Designing a minibinder for a Tautonia DUF7660 protein

The target is a DUF7660 family protein from Tautonia, or possibly one domain of it. Its sequence is: MNLPESAQSRADLVEHIRSLLDDLDANEAEWENSALGDFLEALAAWLTDCGKASPRNDEGVIDPDRPSWQLFASALSAARVYE

The site spans helical residues from G37 to K52 and from S74 to V81, along with the loop residues E32, N33, A53, S54, N57, Y82 and E83. It mixes acidic side chains with nonpolar and aromatic ones.

The 72-residue binder starts from this sequence: VSAAARFLPRGMSREEIHALFREKAARQRRVEEARIEAALRSGEGSREAIREIRARYRRVVARLVEWRLEAL

Co-folded model of the target and the binder:
């Protein structure tokens, strides 16, 4: 599975999503949030929390207020397990 | 699965960690309540279904406590 921070294009994001589908099919028990409702709740929670502790000097931290393919891919990956 | 993937924020002060823990725990309580309510509304609120909803909540809270201890 590609790291979400490597997503730099729409095509990279589509590939990332397809890899998440493969992971769900193969490893569903490892997903905390495998039901659609659970996944969407986790996605919203991650995006909400993502901005709470983003200090300026924390390199590699994705800015939740600047849309990017990396942000989208990271949020989707996190939603599998985010609590 | 790493702590960052489950709980995200880095570089937080001790006070920010406590505040986030409280918000996370409150969020999970609301999720549990909503799921129980939805199960009862749909007529699918068997004792086993409700027991599983409550068991999930307990597992999540246990992981949140562990995260807080590691983060402090």

All structures, and all verdicts on whether binding rises, falls or holds, come from computation and not from experiment. Mutations are always in the binder, and each mutant is compared with the template, the best design so far. The first template is the starting design, which the modelling cannot place reliably on the target.

1. L20Q lowers predicted affinity. It swaps a nonpolar side chain in the binder's first helix for a polar one, but neither version docks convincingly, so no contact explains the drop.

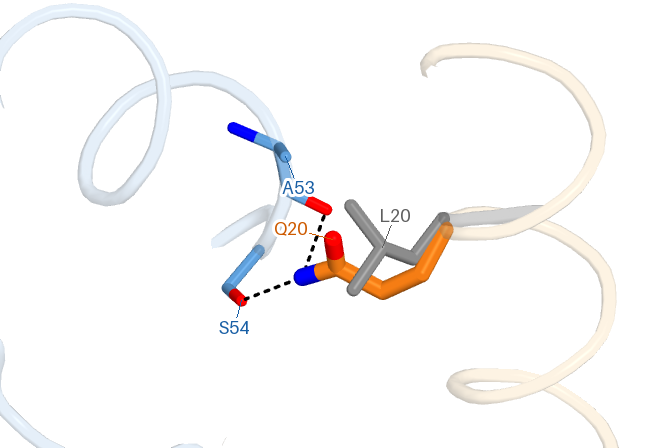
L20Q near target A53 and S54, with the old binder laid onto the new pose, the old side chain in gray, the new one in orange and target residues in blue. Each close-up shows one of several predicted models, with close polar atoms joined by dashes; the discussion ignores those that don't recur across predictions.

2. With R6F+L8V, predicted affinity is lower. The binder's opening loop trades a positive charge for an aromatic ring and shortens a leucine. Its placement remains uncertain, leaving the cause unclear, and the starting design stays as the template.

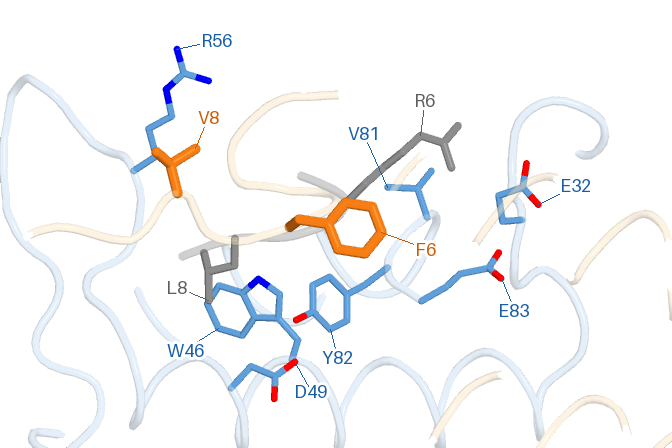
R6F+L8V, with target residues including W46, D49, V81 and Y82.

3. R10K+V65D gives much higher predicted affinity and becomes the template. The binder now has a well-defined pose, in which its loop residue K10 grazes target A53 and S54, while D65 on the second helix makes no lasting contact. Such sparse contacts hardly explain the gain, and neither mutation can be credited alone.

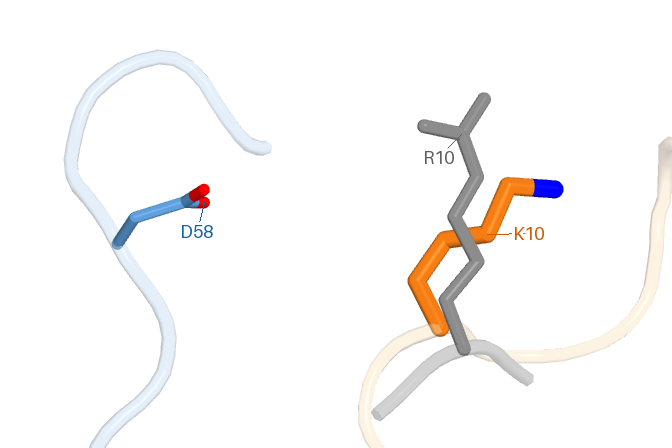
R10K, with target D58.

4. Predicted affinity is higher again for M12L+A25R, and both mutations are carried forward. Binder M12 has no consistent partner, whereas L12 brushes target K52. Position 25, in the first helix, stays clear of the target as either alanine or arginine. The benefit may be indirect, perhaps through the shape of the binder's loop or helix.

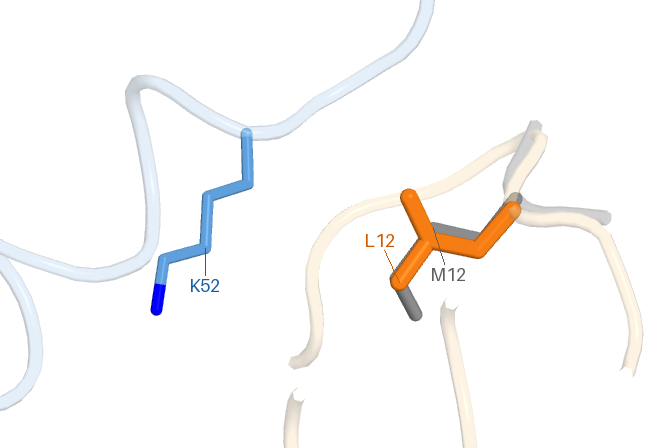
M12L, with target K52.

5. L12R+V60K makes predicted affinity much lower, and the pose becomes unreliable. In the template, binder L12 lightly touches target K52, and V60 on the second helix rests against target E83. Arginine at 12 could repel K52. Lysine at 60 looks like a match for E83, but it also replaces a compact packing group with a long, flexible one. Either mutation could be responsible.

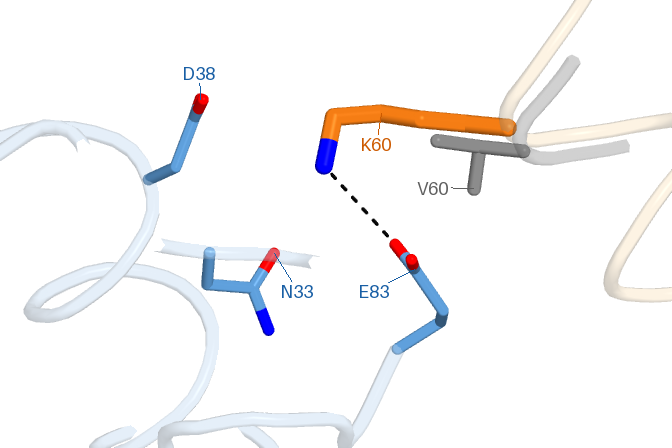
V60K, with target N33, D38 and E83.

6. For R6A+R56I, predicted affinity is much lower, with no dependable pose. Binder R6 has no regular contact to lose, but R56 on the second helix forms a salt bridge with target D38. Isoleucine cannot pair with a carboxylate, so R56I is the likelier cause, though it is not tested alone.

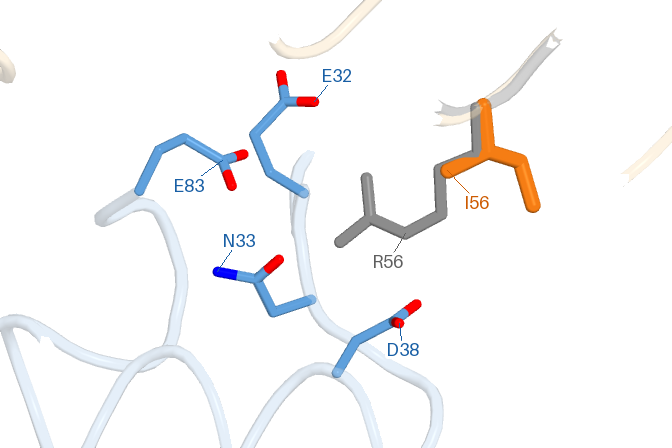
R56I laid onto the earlier design's pose, with target E32, N33, D38 and E83.

7. F7Y leaves predicted affinity about the same and is not kept. Either ring at this binder loop position lies against target S77, A78, V81 and Y82, and the backbone hydrogen bond to target W46 persists. The tyrosine adds a hydrogen bond to target R80, while binder Q28 loses one to the backbone of target E83. The two changes may offset each other.

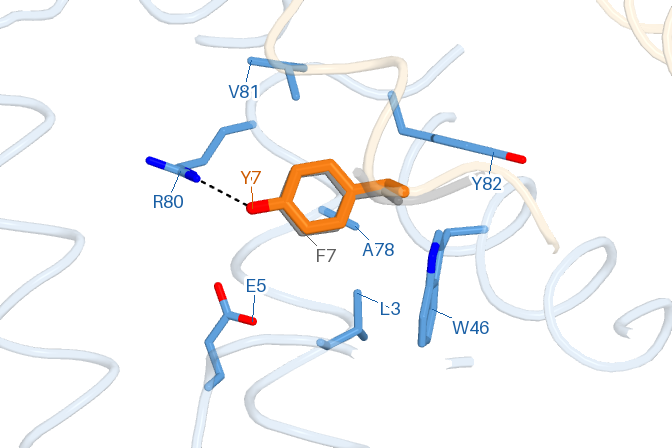
F7Y, with target residues including W46, A78, R80, V81 and Y82.

8. G11K+K24R has much lower predicted affinity and no longer docks reliably. In the template, binder G11 skims target S54 and N57, and K24 on the first helix makes both a salt bridge to target D49 and a hydrogen bond to target Y82. Arginine keeps the charge, but its broader tip may not fit between those partners. Alternatively, the loop may need the flexibility of glycine.

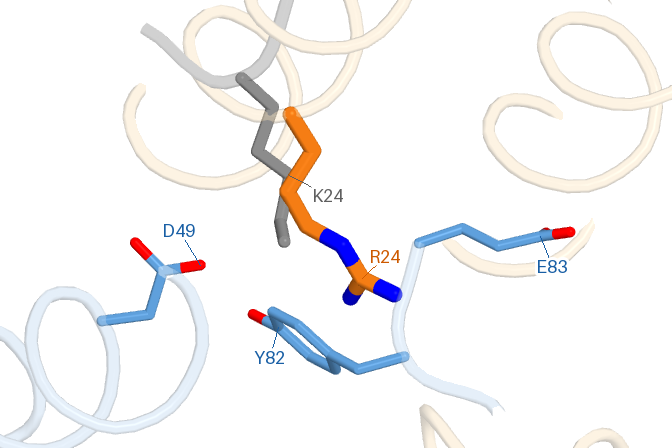
K24R, with target D49, Y82 and E83.

9. Predicted affinity is lower with V60I. Isoleucine sits against target E83 just as valine does, and binder R56 even gains a hydrogen bond to the backbone of target E32, so the contacts do not account for the loss. Together with the V60K mutant, this suggests limited room for a larger side chain.

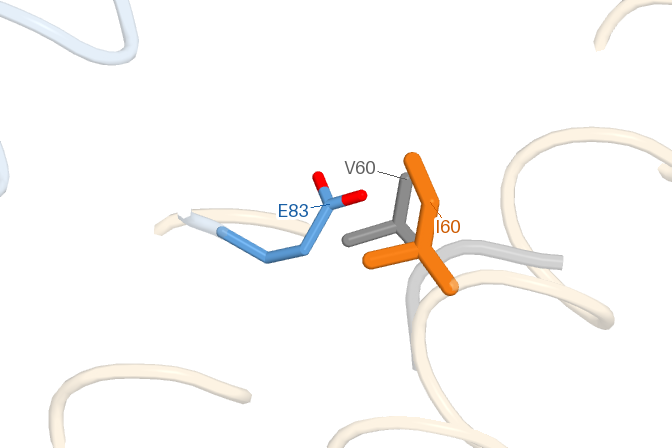
V60I, with target E83.

10. A4V+R56P brings much lower predicted affinity and an uncertain pose. The template's small A4, in the opening loop, nestles against target V81, where valine might crowd it. Proline at 56 removes the salt bridge to target D38 and is also likely to disturb the binder's second helix. As with R56I, a second mutation prevents firm attribution.

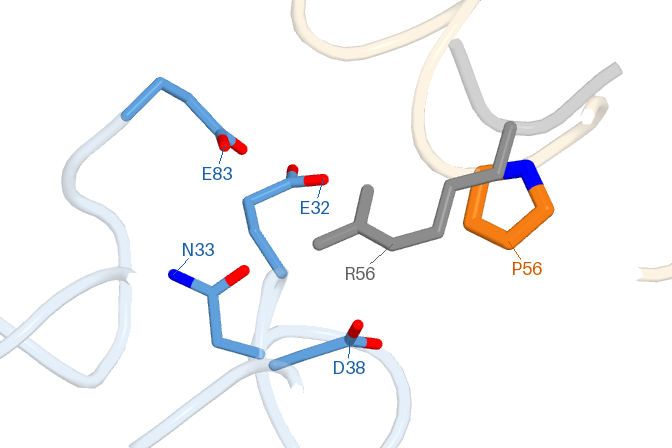
R56P laid onto the earlier design's pose, with target E32, N33, D38 and E83.

11. With F7L+V60R, predicted affinity is much lower and the binder has no settled placement. Leucine lacks the flat ring that binder F7 lays across target S77, A78, V81 and Y82, a feature tyrosine preserves. Arginine puts another long side chain where V60 meets target E83. Lost ring packing and crowding are both plausible causes.

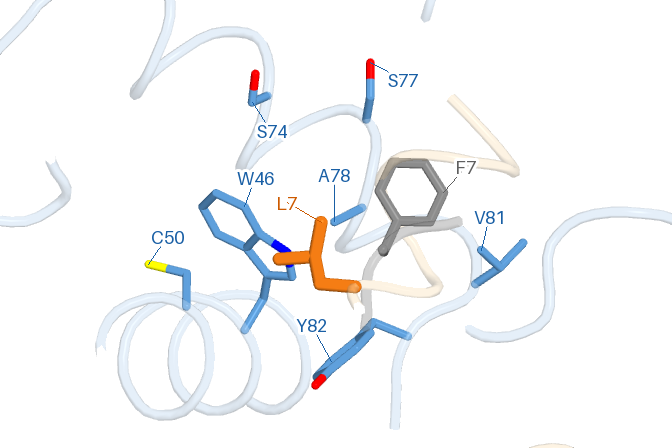
F7L laid onto the earlier design's pose, with target residues including W46, S77, A78, V81 and Y82.

12. L20V+R63A also yields much lower predicted affinity, without a trustworthy pose. In the template, binder L20 leans on target D49 and K52, which the shorter valine may not reach. R63, on the second helix, lies against target E32 and E83 and forms salt bridges with both. Alanine can do none of this, making it a strong suspect, although the pair is not separated.

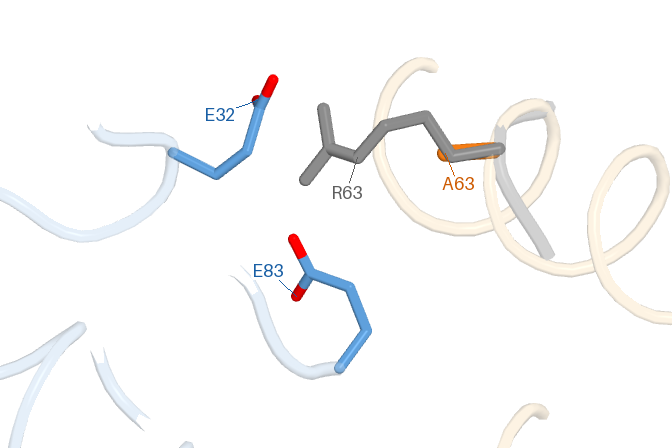
R63A laid onto the earlier design's pose, with target E32 and E83.

13. W67Q raises predicted affinity and joins the template. The tryptophan, late in the binder's second helix, presses against target Y82 and E83, whereas glutamine only just reaches E83. Here less contact does better. A smaller, polar side chain may suit the surroundings of E83, which ends the target chain and carries negative charge.

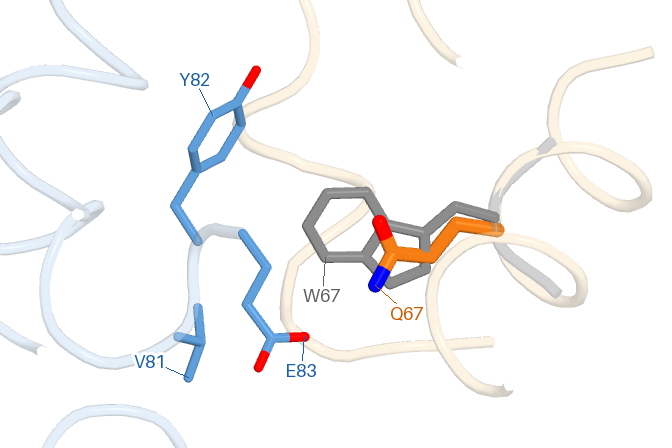
W67Q, with target V81, Y82 and E83.

14. Predicted affinity is essentially unchanged by A5V, so the template keeps its alanine. Neither side chain at this binder loop position engages the target, which probably explains the tolerance.

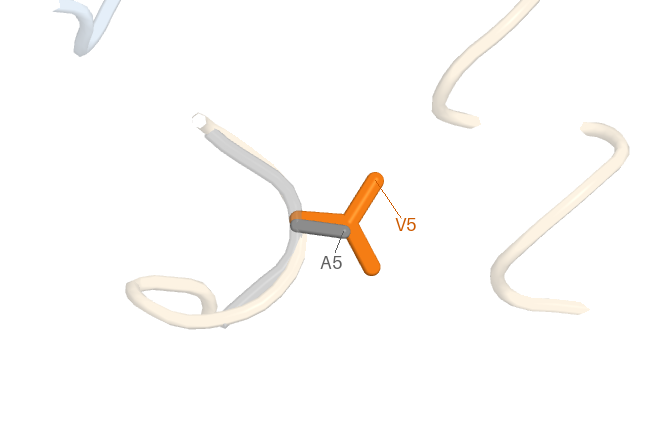
A5V, with no target residue close enough to be drawn.

15. For L8F+R35T, predicted affinity is much lower. In the binder's loop, F8 packs against target Y82, which L8 only grazes. On the first helix, however, T35 gives up the salt bridge that R35 makes with target D38. Binder K24 also stops packing against target Y82, and binder R63 against target E32. The missing charge pair may drive the loss, or the new ring may displace its neighbours.

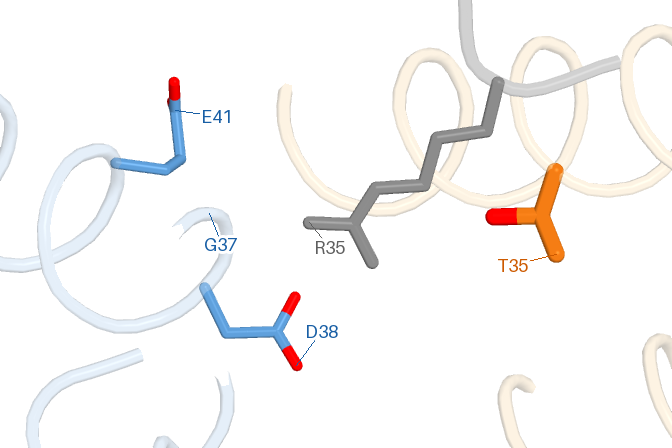
R35T, with target G37, D38 and E41.

16. F7Y, now on the template containing Q67, again leaves predicted affinity about level and is set aside. The ring keeps its contacts with target S77, A78, V81 and Y82, and the backbone still bonds to target W46. No hydrogen bond to target R80 appears this time, suggesting that the ring matters more than the hydroxyl.

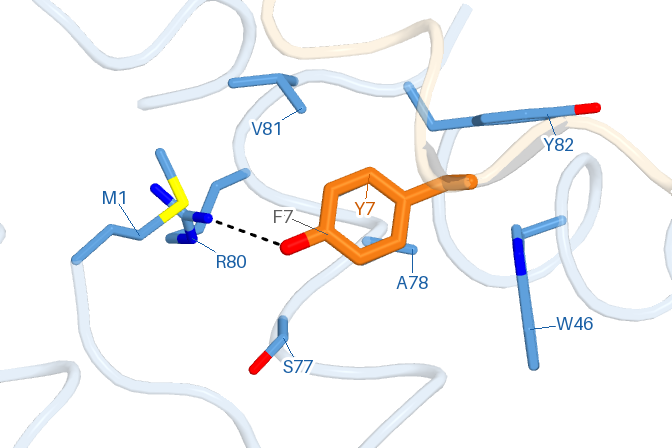
F7Y, with target residues including W46, S77, A78, R80, V81 and Y82.

17. F7Y+Q28H has lower predicted affinity. Binder Y7 keeps the contacts of F7. On the first helix, H28 retains glutamine's hydrogen bond to the backbone of target E83 and adds packing against that residue. Binder R27 and R63 also gain contacts with E83, and R27 escapes the like charge of target K52, but binder V60 loses its hold on E83. Since F7Y alone is neutral, Q28H is the probable cause, perhaps by rearranging this crowded spot.

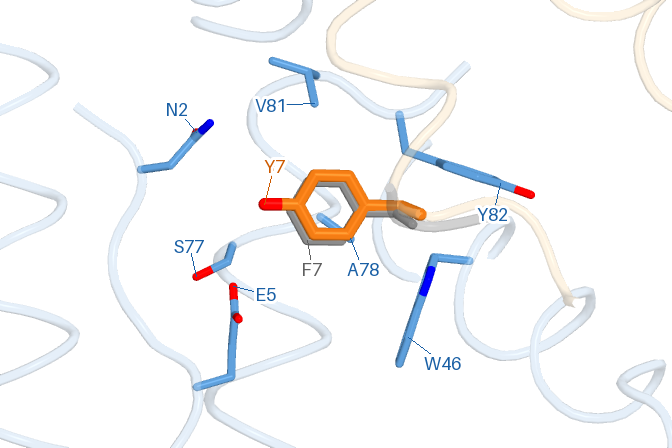
F7Y, with target residues including W46, S77, A78, V81 and Y82.

The best design is mutant 13, which carries R10K+M12L+A25R+V65D+W67Q. It has a confidently modelled interface and much higher predicted affinity than the start. Its sequence is: VSAAARFLPKGLSREEIHALFREKRARQRRVEEARIEAALRSGEGSREAIREIRARYRRVVARLDEQRLEAL

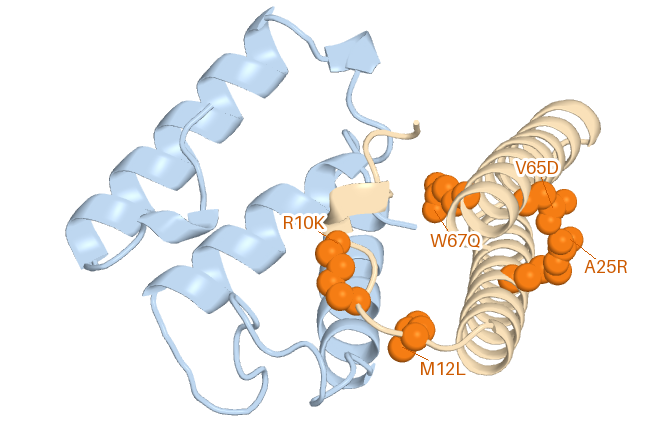
The whole final complex, with the target in pale blue, the binder in pale orange and side chains that differ from the start as orange spheres.

What does this target want from a binder? In the opening loop, the predictions favor an aromatic ring at position 7, either phenylalanine or tyrosine, covering target S77, A78, V81 and Y82. Binder A3 and A4 add small nonpolar contacts with target V81, P9 rests on target D49, K52 and A53, and K10 pairs backbone to backbone with target S54.

Along the helices, the favored design meets the target's acids with positive side chains: binder K24 and R27 at target D49, R35 and R56 at target D38, and R63 at target E32 and E83. Binder E23 answers target K52, while L20 and V31 pack against target D49 and E41, respectively. Around target E83, the predictions favor a compact valine at binder position 60, beside L64, with glutamine at both 28 and 67.

They argue against removing the arginines at 35, 56 or 63, or altering K24, although that evidence comes entirely from double mutants. They also discourage extra bulk near target E83, where additional contacts do not reliably mean higher predicted affinity.